The binder covered a face of β-strands and flanking loops on a Vibrio PTS sugar transporter subunit IIA, where exposed aliphatic and aromatic side chains lay among several acidic ones.

Target sequence, possibly a single domain: MMGEYQTKQGVLVEIFQGQVRIAMGGLVVTDKVENIHAITINALDGSSSFYLAVDDSNALLFVEDLAELEAVAQVLGIEVEKG

Starting 94-residue minibinder: QTILALFRGLSEEQAEAVASRIVEELYRRGLLSASQMPAFYANLLGEMAAMISPEVVERNVEEVAREAADQLERVLRVVERRARRRGRPPRRAQ

Predicted starting complex, target first:
Amino acid sequence: MMGEYQTKQGVLVEIFQGQVRIAMGGLVVTDKVENIHAITINALDGSSSFYLAVDDSNALLFVEDLAELEAVAQVLGIEVEKG
Amino acid sequence: QTILALFRGLSEEQAEAVASRIVEELYRRGLLSASQMPAFYANLLGEMAAMISPEVVERNVEEVAREAADQLERVLRVVERRARRRGRPPRRAQ
Repeated sequence: MMGEYQTKQGVLVEIFQGQVRIAMGGLVVTDKVENIHAITINALDGSSSFYLAVDDSNALLFVEDLAELEAVAQVLGIEVEKG
Repeated sequence: QTILALFRGLSEEQAEAVASRIVEELYRRGLLSASQMPAFYANLLGEMAAMISPEVVERNVEEVAREAADQLERVLRVVERRARRRGRPPRRAQ
């Protein structure tokens, strides 16, 4: 099955048959869904940062807010991890 | 401070310097191999470029890079932890 989500920054995340494609501008990374990580980092001042990380490409994407990270995670069928 | 706030207001030259220092620091911390550094740098600079804004804010490049590296270390540790749970070698291994 396929799914997709596009972030406010224009990052397109697609899943098709267990393969994930992440496209941002001219950069395209493809990996297995198991190698994609949705991560929150909470700072001491109470602020939070949101990341999408990809093993095989060493790609790291900054996600603007939790709602977007959760939407991507839902499309991919993965949980959001705390760092 | 959020990663977005850390990078807000950097000039293009400062962003290049910050990205370079982050990558070098993550390498020093054992979180990147030498072969991973060029691709990580390019990806990081590309992400930072999307955040360069017309609101220029004076920033200490070394401080920004250190704080960003601290956050990114935490991110990379999550990635490493999940890979080990699946039996994959750490990203620093061949």

All structures here were modeled, so every effect on binding is a prediction rather than a measurement.

At the start, the binder's N-terminus made backbone hydrogen bonds to target D45, S47 and S49. Helices 1 and 3 met around target F62, and helix 4 lay across target H37, I39, I41 and Y51. Each design added edits to the running best, initially this starting sequence. Below, residues belong to the binder unless marked as the target's.

The first design, with I3F, L4E and R91N, ranked worse than the start. In helix 1, F3 still touched target Y51 and F62 but lost I3's backbone hydrogen bond to target S49. E4 gave up the packing against target E64, plausibly because like charges repel, and N91 in the tail lost the hydrogen bonds to target D55 and N58.

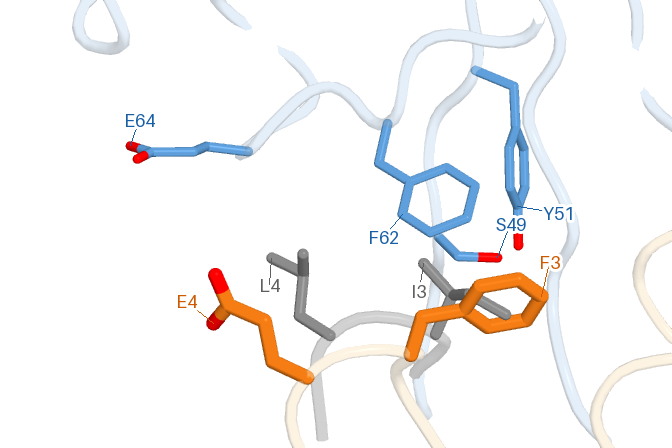
I3F and L4E near target S49, Y51, F62 and E64, with old side chains gray, new ones orange and target residues blue. These views use one predicted model apiece and draw its polar contacts as dashes; the text counts only contacts that most of the models share.

Q1P, L4R and R88K together were predicted to improve binding, and became the running best. R4 kept the packing against target E64 while bringing an opposite charge, and K88 retained the tail's salt bridges to target D55 and D56. P1 lost the backbone hydrogen bonds to target D45 and S47. Charge complementarity at position 4 may have helped, though no edit was tested alone.

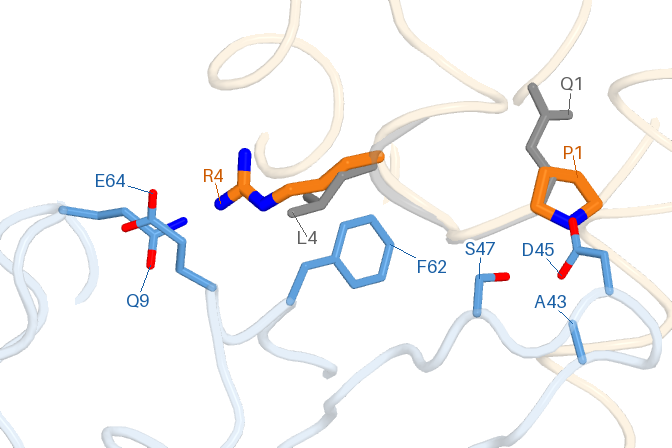
Q1P and L4R with target D45, S47, F62 and E64.

A design carrying E47L, L72P and R74K ranked far lower, with no reliable bound model. E47 in helix 3 had hydrogen-bonded to the backbone of target F62, and L72 had rested on target Y51 and L60. Proline lacks a backbone amide hydrogen and may have disrupted helix 4.

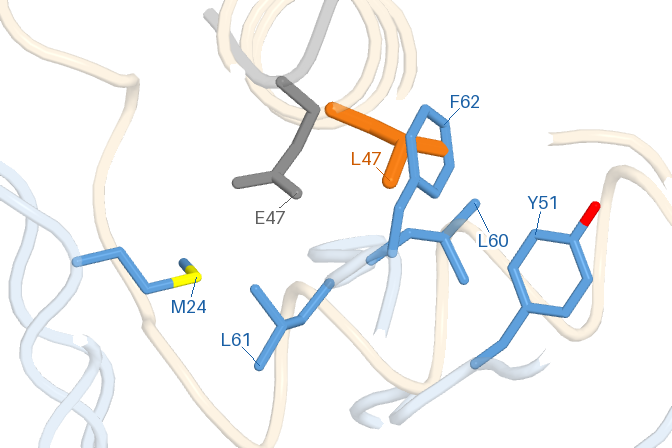
E47L, overlaid on the earlier design's pose, beside target L60, L61 and F62.

R4I, E47K and Q71L made a poorer predicted binder. I4 left target E64, and K47 packed against target M24, L61 and F62 without the former hydrogen bond. In helix 4, leucine could not reproduce Q71's hydrogen bonds to target S49 and Y51. The N-terminal backbone bonds disappeared as well, so polar contacts suffered in several places.

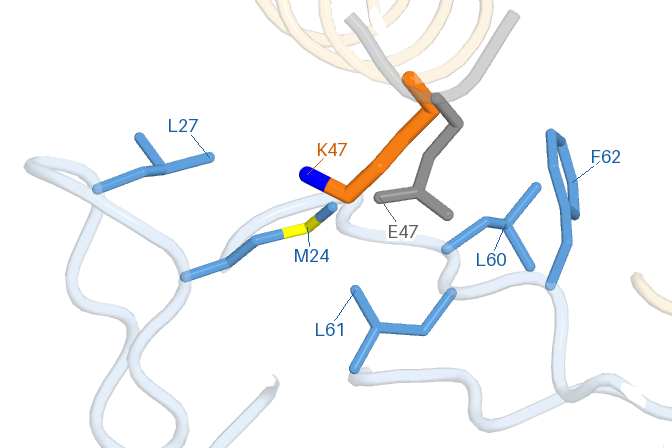
E47K among target M24, L60, L61 and F62.

With Q36N, V75F and V78L, the design ranked much worse and could not be placed confidently. Q36 had only grazed the target, whereas the helix 4 valines shared target I39, with V75 also on target I41 and Y51. Enlarging both at once may have crowded the helix against the sheet.

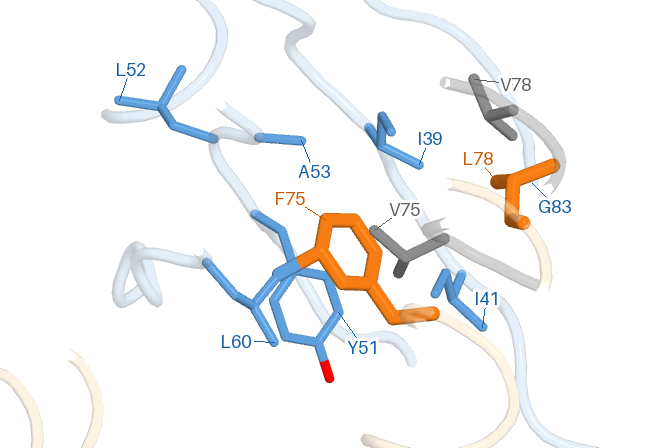
V75F and V78L near target I39, I41, Y51 and G83.

The combination of T2S, M51I and L76F ranked higher and became the running best. S2 preserved the backbone hydrogen bond to target S47, I51 had less contact with target F62 than methionine had, and F76 made no lasting contact. Apart from a new salt bridge between R85 and target E81, the contacts offered little explanation.

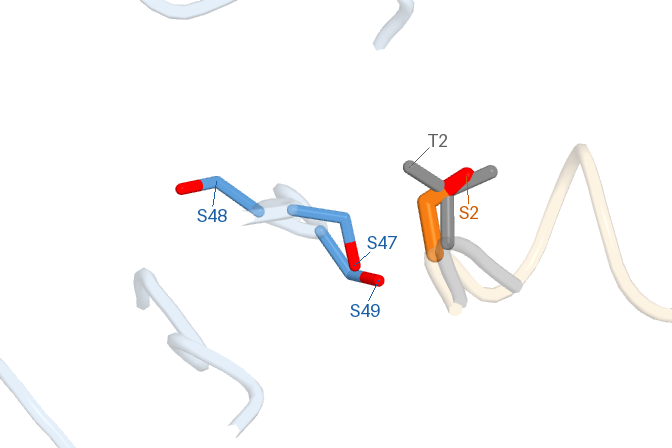
T2S beside target S47, S48 and S49.

Q36E, E62R and L72I were computed to be strongly unfavorable, leaving no trustworthy pose. Q36 had hydrogen-bonded to target N58, while E62 had no stable contact. Isoleucine branches closer to the backbone than leucine and might have fitted target Y51 and L60 poorly, but the cause remained unresolved.

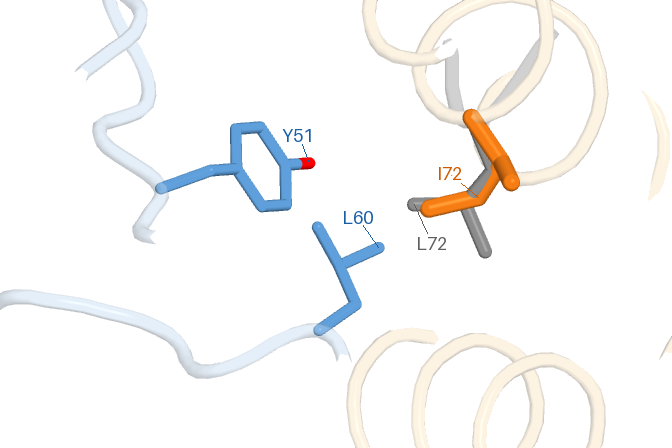
L72I next to target Y51 and L60.

F7I, L44M and E47M left the ranking about level, and were not carried forward. I7 still touched target F62, and M44 reached target L60 and F62. M47 traded glutamate's hydrogen bond for additional packing on target M24. That bond therefore seemed dispensable, at least with flexible, greasy side chains covering this patch.

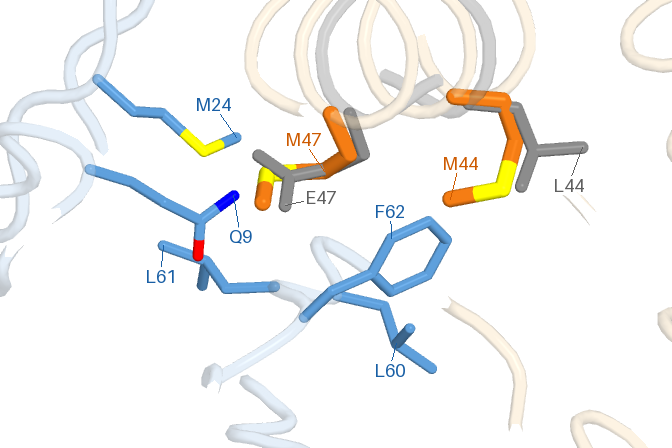
E47M and L44M around target M24, L60, L61 and F62.

Three lysine edits in helix 4, R74K, R82K and R85K, also ranked about the same and were not kept. K74 stayed on target I41 but lost the hydrogen bond to target N42. K82 lost those to target I36 and H37 yet kept the salt bridge to target E81, which K85 let go. Charge at position 82 may have mattered more than arginine's extra hydrogen bonds.

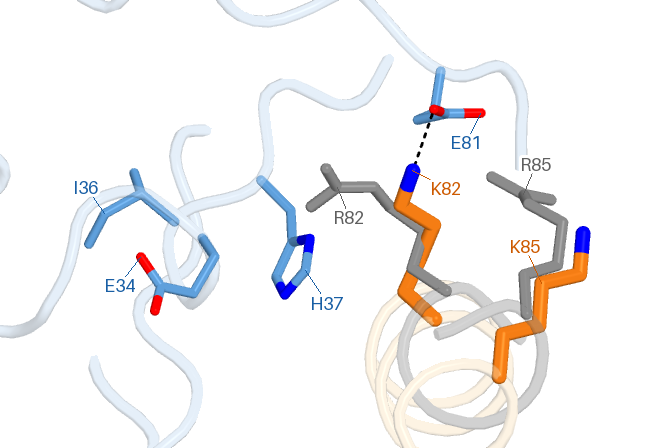
R82K and R85K near target I36, H37 and E81.

N43H, Q71L and R82Y were predicted to impair binding substantially. H43 in helix 3 kept the hydrogen bond to target L60's backbone and added packing. However, L71 again lost the bonds to target S49 and Y51, and Y82 offered target E81 a neutral hydrogen bond in place of a salt bridge. L72 also lifted off target Y51 and L60.

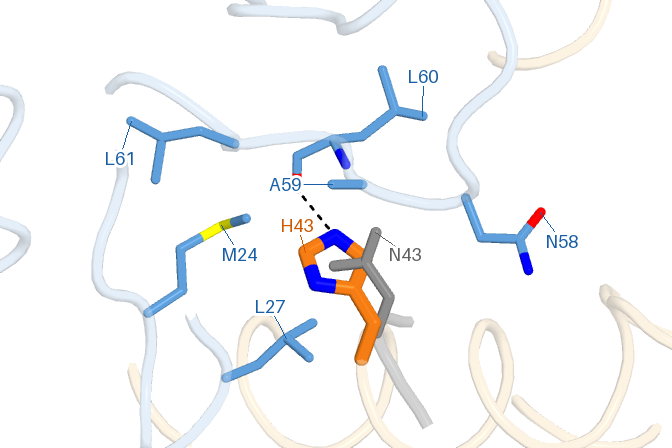
N43H beside target M24, A59 and L60.

The design with N43W, E47L and R86V ranked lower. W43 reached target L27 and V29 while keeping its bond to target L60, and L47 packed on target L27, L60 and F62 without a hydrogen bond. V86 abandoned the salt bridge to target E34, and L72 lost target L60. The new hydrophobic contacts apparently did not make up for these losses.

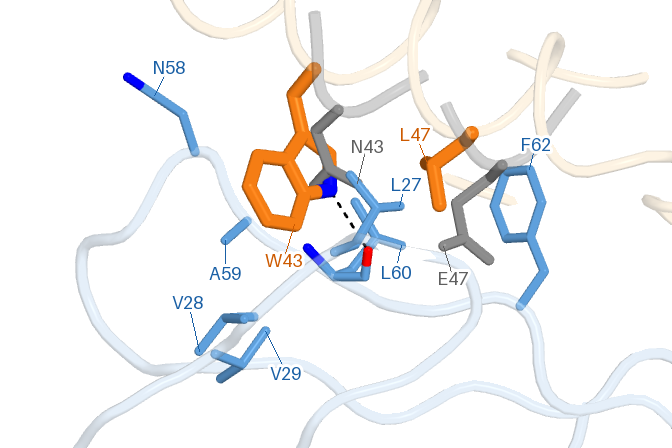
N43W and E47L with target L27, V29, L60 and F62.

L72E, V78T and R85N gave a far poorer predicted binder with no dependable pose. The edits put a charge where leucine had met target Y51 and L60, added a hydroxyl where valine had met target I39, and removed a partner for target E81. Burying polar groups against greasy surfaces costs desolvation energy, a possible explanation here.

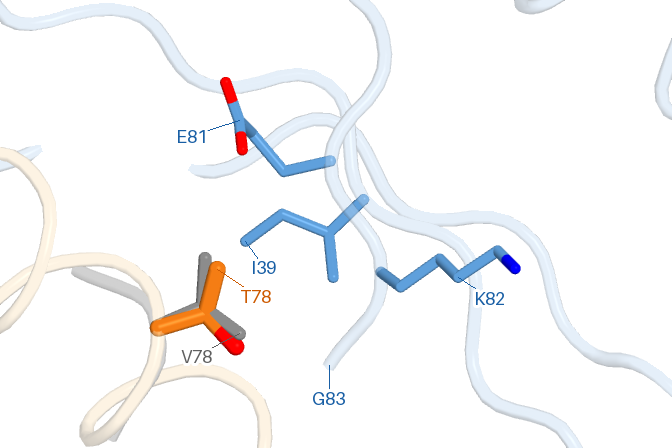
V78T near target I39, E81 and G83.

A50V, L72A and V79A ranked much lower. A72 lost target Y51 and scarcely reached target L60, and the N-terminal bonds to target S47 and S49 vanished. A79 still touched target H37, and position 50 in helix 3 had little contact before or after. Underfilling position 72 seemed the likeliest cause.

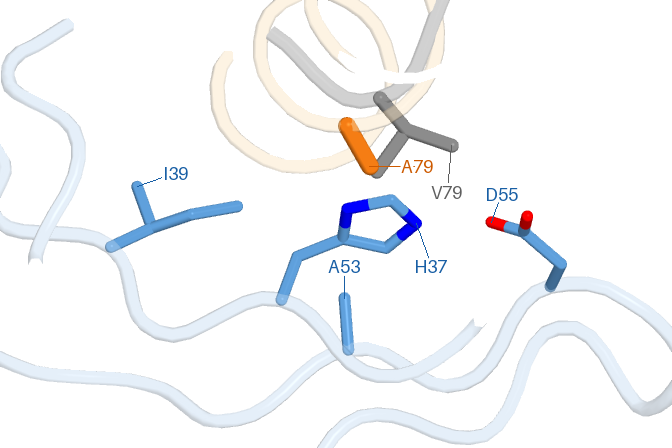
V79A with target H37, I39 and D55.

A50L, L72F and R81M were computed to be roughly neutral, so the running best stood. F72 covered target Y51 and L60 and extended to target F62, suggesting that this site accepted a large hydrophobe of suitable shape. L50 gained packing on target Q9, while M81 lost a hydrogen bond to target K82's backbone.

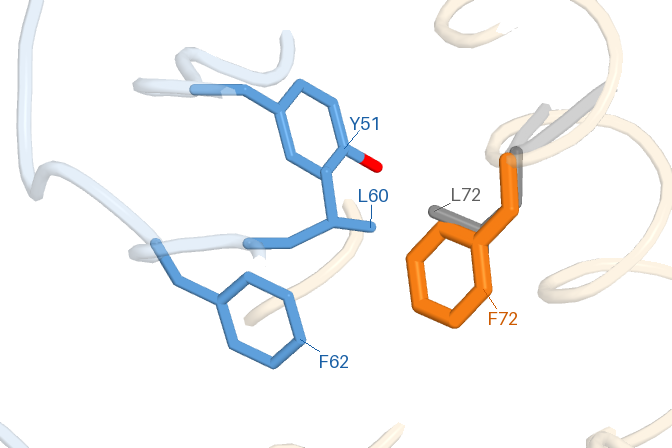
L72F against target Y51, L60 and F62.

F40M, E47H and V78G were computed to be highly unfavorable. H47 hydrogen-bonded to the backbone of both target L60 and F62. But M40 in helix 3 lost the ring's packing on target N58 and L60, and G78 lost valine's contacts with target I39, E81 and G83. Those gaps, and glycine's poor helix propensity, probably outweighed the added bond.

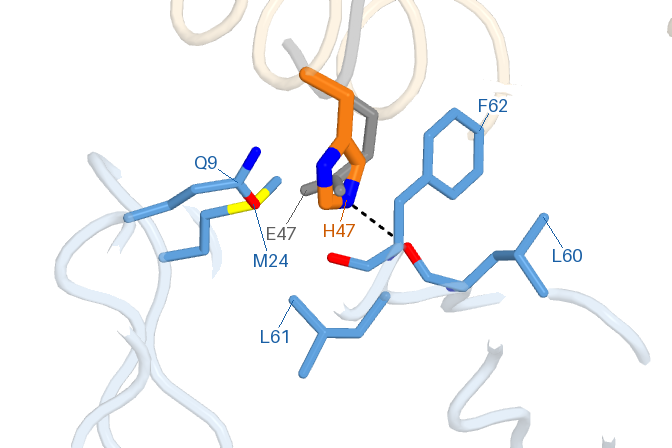
E47H beside target M24, L60, L61 and F62.

The design bearing S2H, N43V and R82F ranked far worse. H2 kept its bond to target S47 and gained contacts with target F50 and E64. V43, however, lost the hydrogen bond to target L60. F82 packed on target H37 and E81 without polar bonds, and R85 also let go, leaving that target glutamate without either salt bridge.

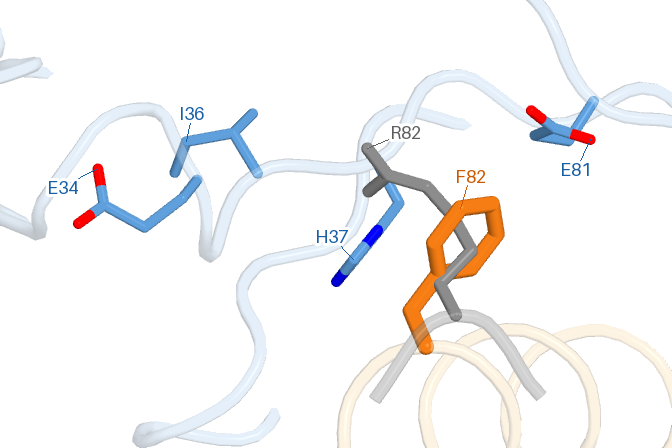
R82F near target I36, H37 and E81.

L44V, R74I and V75F were predicted to impair binding. V44 lost a marginal contact, and I74 stayed on target I41 without the bond to target N42. F75 found room this time, reaching target A53 and L60 but leaving target I41. Q36 and F40 both lost target N58, suggesting that the ring was accommodated at its neighbors' expense.

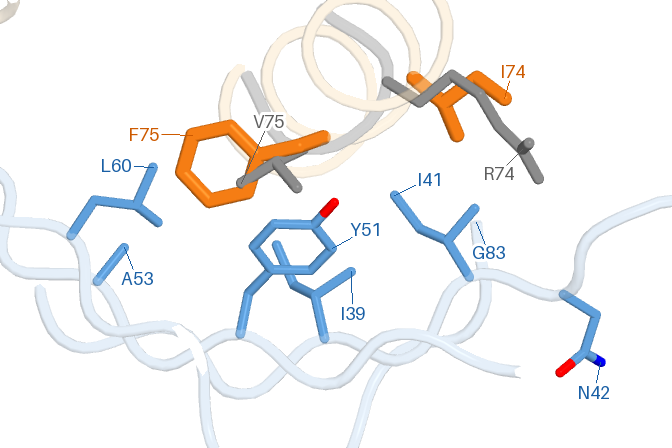
V75F and R74I with target I39, I41, N42, Y51 and L60.

N43P, R82W and K88I ranked worse. P43 lost its contacts with target A59 and L60 and may have distorted helix 3. W82 packed on target E34 and H37 but left target E81, and I88 gave up the polar bonds to target N35 and D55. A new salt bridge from R91 to target D56 apparently could not compensate.

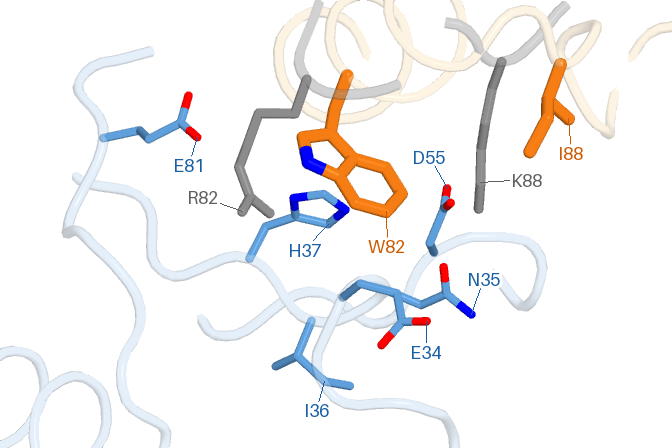
R82W and K88I near target E34, N35, H37, D55 and E81.

The best design overall carried Q1P, T2S, L4R, M51I, L76F and R88K. It ranked better than the start, with a confidently modeled interface that included a salt bridge from R4 to target E64.

Its sequence: PSIRALFRGLSEEQAEAVASRIVEELYRRGLLSASQMPAFYANLLGEMAAIISPEVVERNVEEVAREAADQLERVFRVVERRARRRGKPPRRAQ

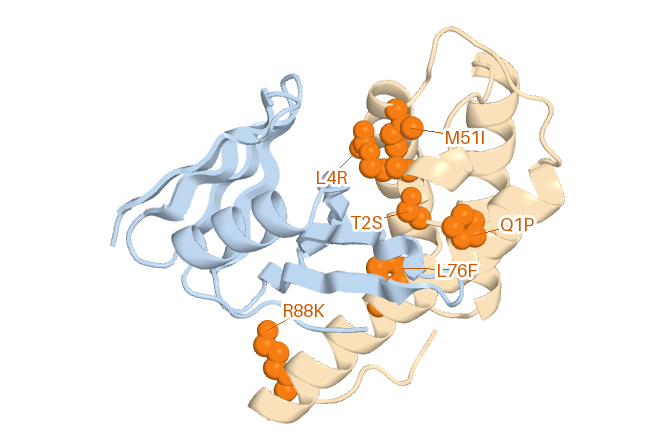
The whole final complex, with the target pale blue, the binder pale orange and side chains that differ from the start as orange spheres.

Because edits came in groups, the lessons for single positions were inferences. The predictions favored a fitted hydrophobic center on target I39, I41, Y51, L60 and F62, supplied by I3, F40, leucine or phenylalanine at 72, and compact valines at 75 and 78. Around it they favored N-terminal backbone bonds to target S47 and S49, N43 bonded to target L60's backbone, Q71 bonded to target S49 and Y51, and glutamate or methionine at 47. At the acidic rim, they favored positive side chains at 4, 82, 86 and 88, facing target E64, E81, E34 and D55 respectively. They disfavored designs with helix-breaking prolines, a small, charged or β-branched residue at 72, aromatics at 82, or extra bulk gained at the cost of existing polar contacts.